Side-chain changes in a minibinder against a bacteriocin-protection protein

The starting design is a helical minibinder of 85 residues, modelled against a bacteriocin-protection protein from Bacteroidota. All structures and binding changes described here are computational predictions, not observations.

Target sequence: MATITITEVIFPKSRQEWRDWLSSYFDTAKEVWVAIPKKDKPMGYNDIIEEALCFNWIDSTLKTLDENHTVQRMSPRKTKGNFSQLNIERIWLILEQNLVHPQFEQNLQAVADTTFIYPDDIMTAIKHNEQARKYFNSFPEPYRRLRIASIEVARGDKALFEKRLAAFIKKTAQNKRMTASAGMEKYY

Starting design: MRKITESQLEDMEKLLEEVFVRYLMGEITEEEARKEVREIFRDAFGGGPEELFREVFPILIKLANDEDYEEFLKIFREIMAPHLR

Co-folded model of the target and the binder:
Amino acid sequence: MATITITEVIFPKSRQEWRDWLSSYFDTAKEVWVAIPKKDKPMGYNDIIEEALCFNWIDSTLKTLDENHTVQRMSPRKTKGNFSQLNIERIWLILEQNLVHPQFEQNLQAVADTTFIYPDDIMTAIKHNEQARKYFNSFPEPYRRLRIASIEVARGDKALFEKRLAAFIKKTAQNKRMTASAGMEKYY
Amino acid sequence: MRKITESQLEDMEKLLEEVFVRYLMGEITEEEARKEVREIFRDAFGGGPEELFREVFPILIKLANDEDYEEFLKIFREIMAPHLR
Repeated sequence: MATITITEVIFPKSRQEWRDWLSSYFDTAKEVWVAIPKKDKPMGYNDIIEEALCFNWIDSTLKTLDENHTVQRMSPRKTKGNFSQLNIERIWLILEQNLVHPQFEQNLQAVADTTFIYPDDIMTAIKHNEQARKYFNSFPEPYRRLRIASIEVARGDKALFEKRLAAFIKKTAQNKRMTASAGMEKYY
Repeated sequence: MRKITESQLEDMEKLLEEVFVRYLMGEITEEEARKEVREIFRDAFGGGPEELFREVFPILIKLANDEDYEEFLKIFREIMAPHLR
């Protein structure tokens, strides 16, 4: 059982097939590569990650498999904490939908119960630009959390932090949201 | 270096958008993004695209931090145009 060799690539035809694989192998497999057709996709990227979170798995490398498929490497999550804000938004959704495997439900509920904190210095900078303040307040709160988190994640690099903050304020003052989403709008 | 098809370019663009967002959202580091983007170029060109990768990757990082995917895509397409069939 611990010696079961997982094939390098699986081809789920639906979100349910991906979930079924995880249900069977989440506690014994070391990794799997999930192949997704480039056209007529049976599930989106966020569907893949949501199911992985339900079983304490995480994504890593994404690459082209062939002319017709990409593949996403999936493996067991090594830590129990330190979730990105995007993963926290995903966790809220999968808990609401009762999708989380019972073994992980208590941990993910504890993560979901954490209150998002808007850092004072970031919020002060936004408020100093009257137009940015106006439009920021009109954005959906999940979008606000995600955007502020993307600035906060850079805090350890002062130059990068200031660059992201300035760019966000400039775009927000124009009432522009980030156009590259990779499906994040699902959580707004 | 060999030329690629429009379909291969479109595939590259989709993968690069995902890297752009995942990097900006903190899902992957700049180093992880660099490895993924290098693989995107290697997969598309079959080998030898290092100069093209070295030109594009810093631009992706810069414009991700500027939140300007439309400008990235414009510049990427300009860079890639001589390499299309």

Helix 1 supplies most of the interface. Binder L15 and E18 rest on target L62, while E17, F20 and V21 gather around target loop residue A180, and L24 and M25 lie against a target helix at S150. Further along the binder, N65 hydrogen-bonds to target R164, E67 pairs with target R147, and Y69 also meets A180.

Each variant is made from, and compared with, the best design so far, called the template. Changed positions always belong to the binder.

1. E to V at position 17 replaces a helix 1 glutamate that rests on target A180. Per the model, the change probably leaves recognition intact. The valine only grazes target A182, suggesting that the glutamate's contact is dispensable.

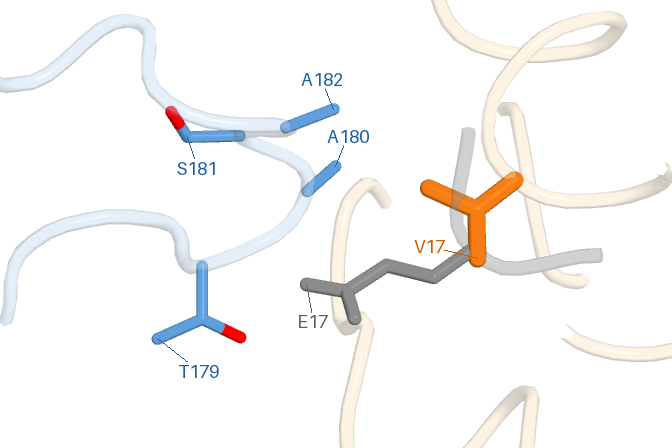
E to V at position 17, with the old side chain gray, the new one orange, and target T179, A180, S181 and A182 blue. The close-ups each come from a single predicted structure, whose polar contacts are dashed; the discussion ignores those that don't recur across predictions.

2. E to N at position 27 comes with E to V at position 36. Loop residue E27 touches target S84 and L86 and pairs with R90, while E36 in helix 2 skims target S60 to L62. If tested, this variant should come out behind the template. N27 keeps only the hydrogen bond to S84, and V36 hardly reaches L62. Neither change can be blamed alone.

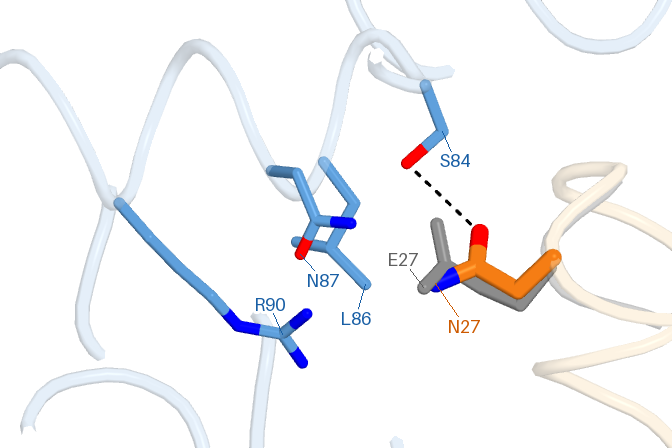
E to N at position 27, beside target S84, L86 and R90.

3. R to W at position 22 removes a helix 1 arginine that hydrogen-bonds to the backbone of target S60. The predicted effect on binding is neutral. The tryptophan lies against target Y45, which may offset the lost bond.

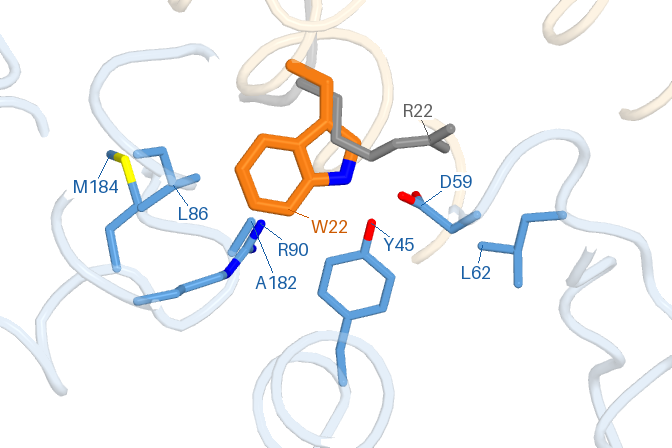
R to W at position 22, near target Y45, D59 and L62.

4. E to D at position 27 shortens the loop side chain that meets target S84, L86 and R90. The variant is modelled as an equally effective binder. Aspartate retains just the S84 hydrogen bond, as asparagine does, so losing L86 and R90 seems insufficient to explain variant 2.

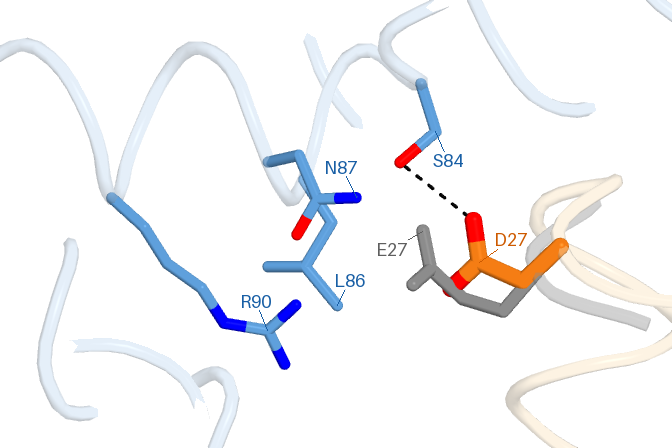
E to D at position 27, beside target S84, L86 and R90.

5. V to A at position 21 and R to K at position 22 alter a valine nestled against target A180 to A182 and M184, and the arginine bonded to target S60. Predicted binding is unchanged, tentatively. Alanine gives up most of that packing, while lysine keeps the bond and pairs with target D59. Loss and gain may cancel.

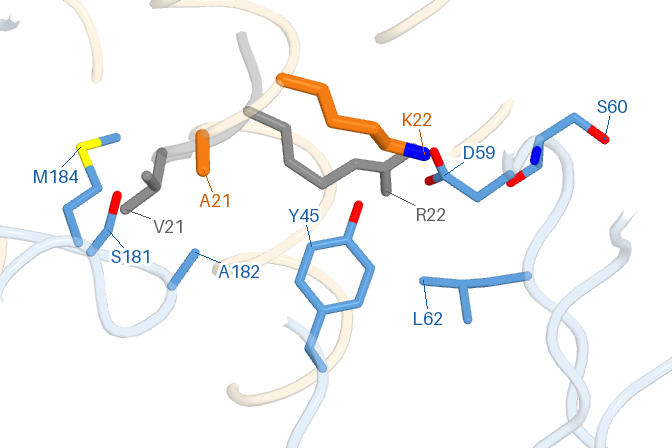
V to A at position 21 and R to K at position 22, with target D59, S60, A182 and M184.

6. E to W at position 36 enlarges a helix 2 residue that only skims target S60 to L62. The change is expected to spare affinity. Tryptophan settles on target L62, but extra packing at this edge apparently adds little.

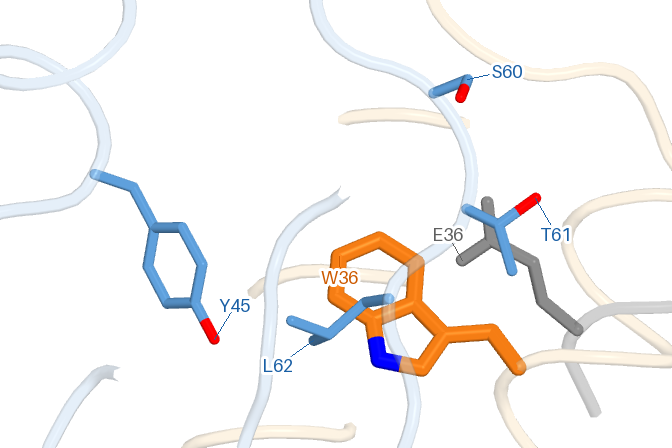
E to W at position 36, near target S60, T61 and L62.

7. Y to W at position 69 exchanges the helix 4 ring that rests on target A180. Per the model, this probably enhances recognition, and the variant becomes the template. The partner is still A180, so contacts alone do not explain the gain. A ring without tyrosine's polar hydroxyl may better suit this small nonpolar surface.

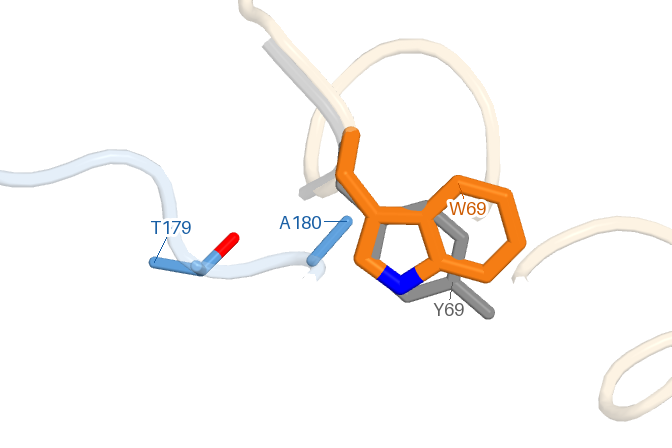
Y to W at position 69, beside target T179 and A180.

8. R to I at position 42 alters a helix 2 residue with no lasting target contact. The variant is expected to come out level with the template. Isoleucine finds no partner either, which probably accounts for the indifference.

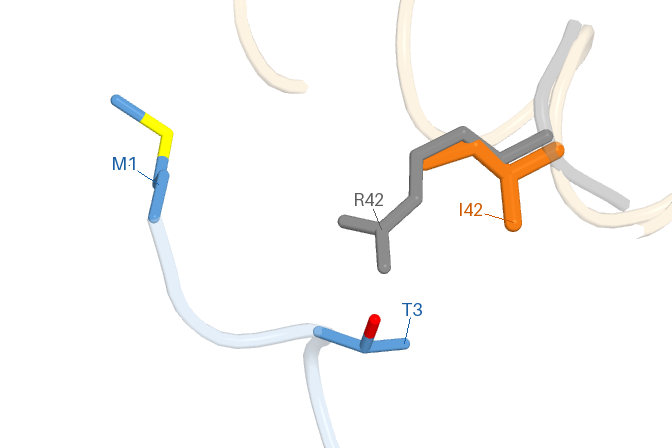
R to I at position 42, with target M1 and T3.

9. R to T at position 22 accompanies W to M at position 69. In this template the arginine pairs with target D59 and the tryptophan covers target A180. The computed effect is a large reduction in binding. Threonine makes no stable contact, methionine scarcely reaches A180, and binder E17 and V21 also lose A180. A loosened hold on that loop may contribute, though the two changes are not separated.

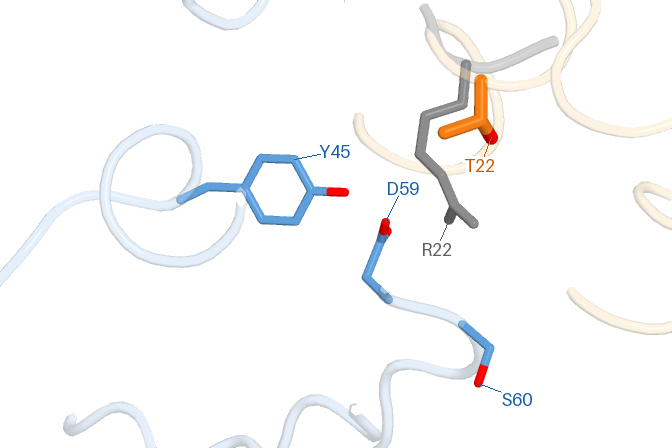
R to T at position 22, near target Y45, D59 and S60.

10. W to V at position 69 puts a small branched side chain in place of the ring on target A180. The variant is a weaker binder in the prediction. Valine still touches A180, but binder F20 and V21 no longer do, suggesting that a ring here supports the whole cluster around the loop.

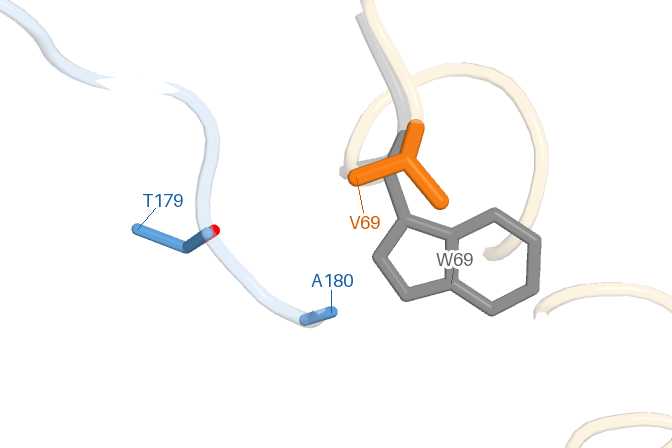
W to V at position 69, beside target T179 and A180.

11. K to W at position 35 replaces a helix 2 lysine that has no regular partner on the target. Modelled binding appears unchanged. Tryptophan reaches target M1 and T61, but these peripheral contacts seem to count for little.

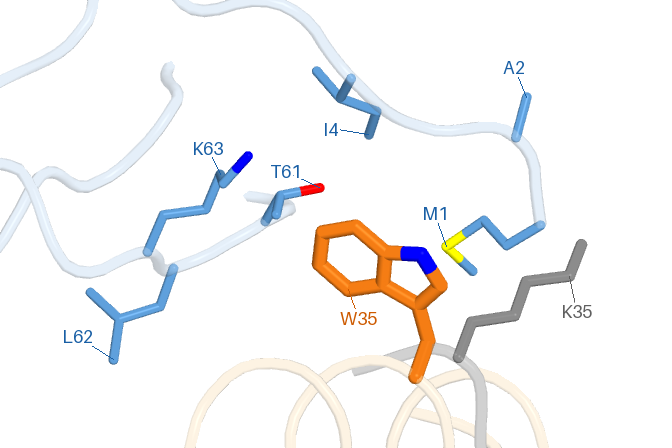
K to W at position 35, near target M1, T61 and K63.

12. E to V at position 18 replaces a helix 1 glutamate that, in this template, lies against target A182. The change is predicted to boost affinity greatly, and the variant becomes the template. Valine fits against target Y45 and L62. The likely benefit is the removal of a charge from beside these largely nonpolar side chains, where it would be poorly hydrated.

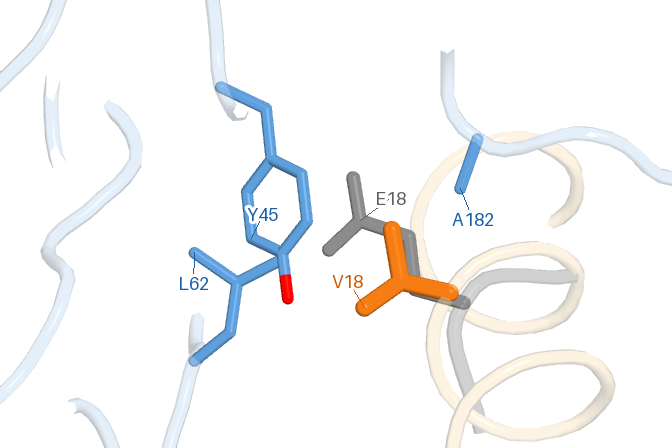
E to V at position 18, with target Y45, L62 and A182.

13. L to M at position 15 and V to H at position 18 alter two residues on target L62, with the valine also touching target Y45. Per the model, recognition probably stays intact. Methionine extends to target K63 and T64, and histidine hydrogen-bonds to Y45. Position 18 thus appears to accept a polar, largely uncharged side chain.

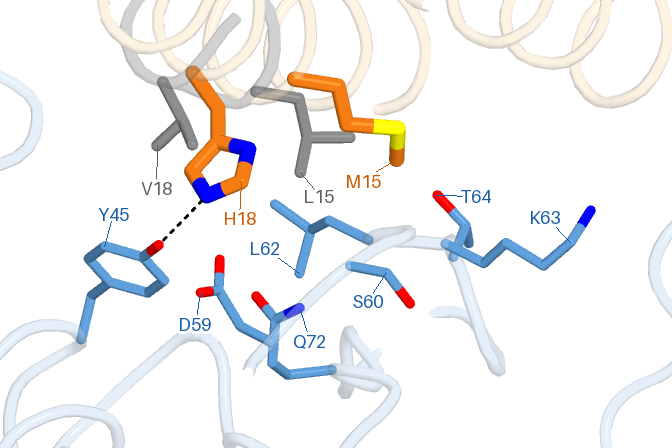
L to M at position 15 and V to H at position 18, with target Y45, L62, K63 and T64.

14. D to E at position 66 lengthens a helix 3 residue that brushes target K163, A167 and K171. If tested, it should finish level with the template. Glutamate keeps the charge and only skims A167 and K171, so the target presumably meets much the same surface.

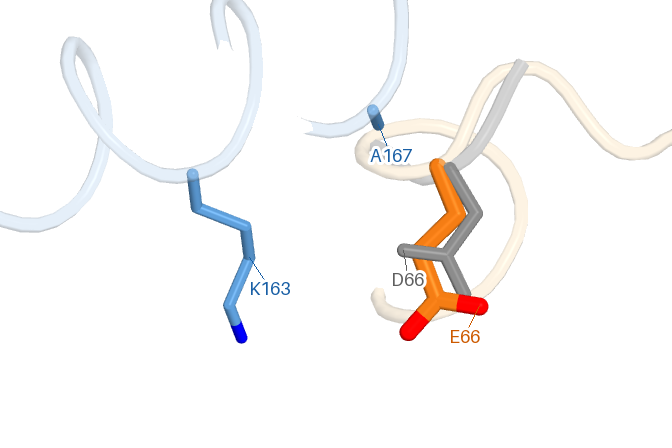
D to E at position 66, near target K163 and A167.

15. V to N at position 18 comes with E to Y at position 67. The valine contacts target Y45 and L62, while the loop glutamate pairs with target R147 and touches F168 and M178. The predicted effect on binding is an improvement, and both changes enter the template. Asparagine hydrogen-bonds to Y45 and stays on L62. Tyrosine gives up the salt bridge but keeps those three neighbours, adds target R164, A167 and K171, and hydrogen-bonds to target S150. Filling this pocket is a plausible cause, although neither change is tried alone.

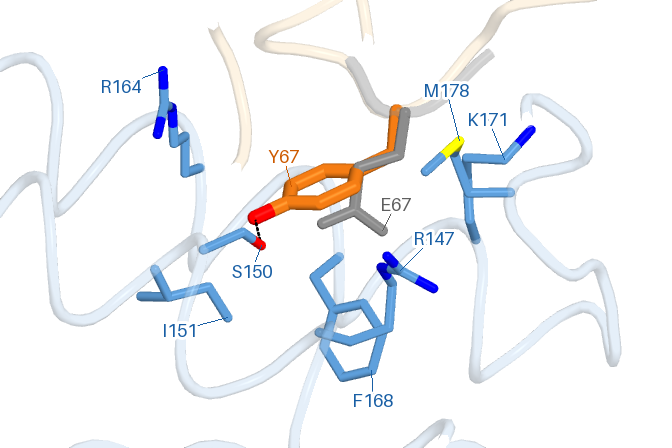
E to Y at position 67, among target R147, S150, R164, F168 and K171.

16. L to M at position 15 and D to S at position 43 replace a leucine on target L62 and K63 and a helix 2 aspartate paired with K63. The variant is computed to bind about equally well. Methionine keeps the leucine's partners and serine loses the salt bridge, which suggests that this pairing is not essential.

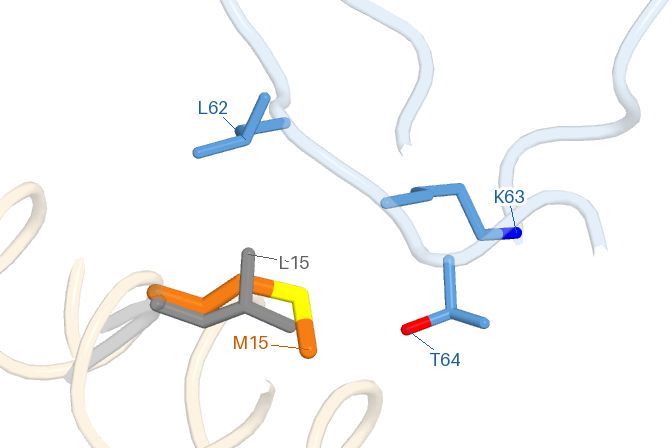
L to M at position 15, beside target L62, K63 and T64.

17. W to F at position 69 shrinks the ring that now covers target T179 and A180. Binding is tentatively predicted to be unchanged. Phenylalanine retains only A180, consistent with an aromatic face lacking a hydroxyl mattering more than ring size.

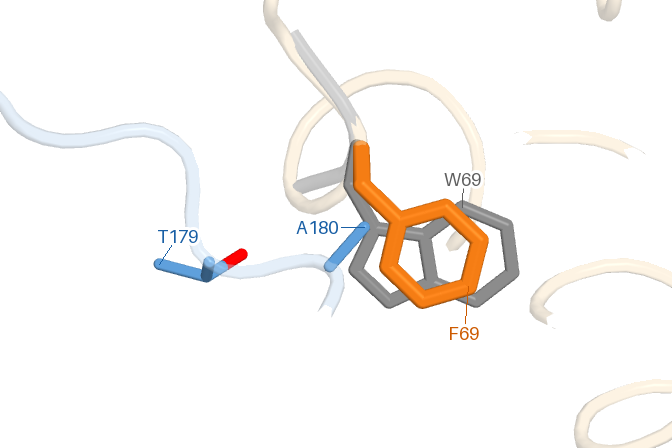
W to F at position 69, beside target T179 and A180.

18. E to K at position 70 reverses the charge of a helix 4 residue resting on target T179. The change spares affinity in the model. Lysine makes only glancing contact with T179, so neither charge nor packing seems important here.

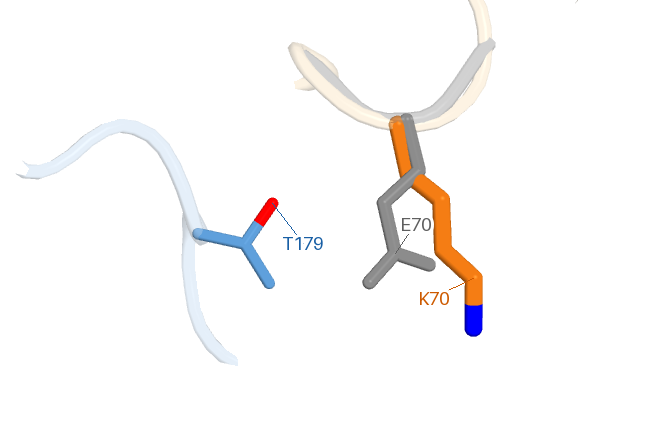
E to K at position 70, beside target T179.

The best design overall is variant 15, which is predicted to bind far better than the start and has a confidently modelled interface. Relative to the start, it carries E to N at position 18, E to Y at position 67 and Y to W at position 69.

Final design: MRKITESQLEDMEKLLENVFVRYLMGEITEEEARKEVREIFRDAFGGGPEELFREVFPILIKLANDYDWEEFLKIFREIMAPHLR

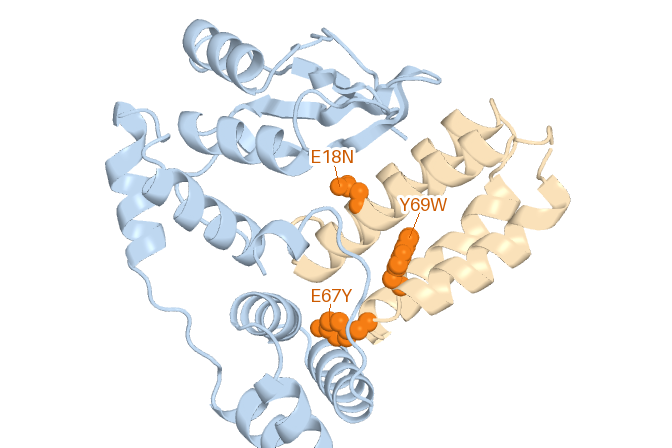
The final complex, with the target pale blue, the binder pale orange, and side chains that differ from the start as orange spheres.

For this target, the predictions favor an uncharged side chain at binder position 18, against target Y45. Valine does much better there than glutamate, and histidine and asparagine are accommodated alongside other changes. At position 69 they favor tryptophan or phenylalanine over target A180, which binder F20 and V21 also contact. At position 67 they favor tyrosine among target R147, S150, R164 and F168, with the caveat that it is assessed only together with the change to N18. Binder L24, M25 and N65 sit against the target's helices in both the starting and final designs, but their preferences are untested.

The predictions argue against glutamate at 18 and valine at 69, against combining asparagine at 27 with valine at 36, and especially against combining threonine at 22 with methionine at 69. Adding hydrophobic side chains along helix 2, at positions 35, 36 or 42, brings no predicted gain.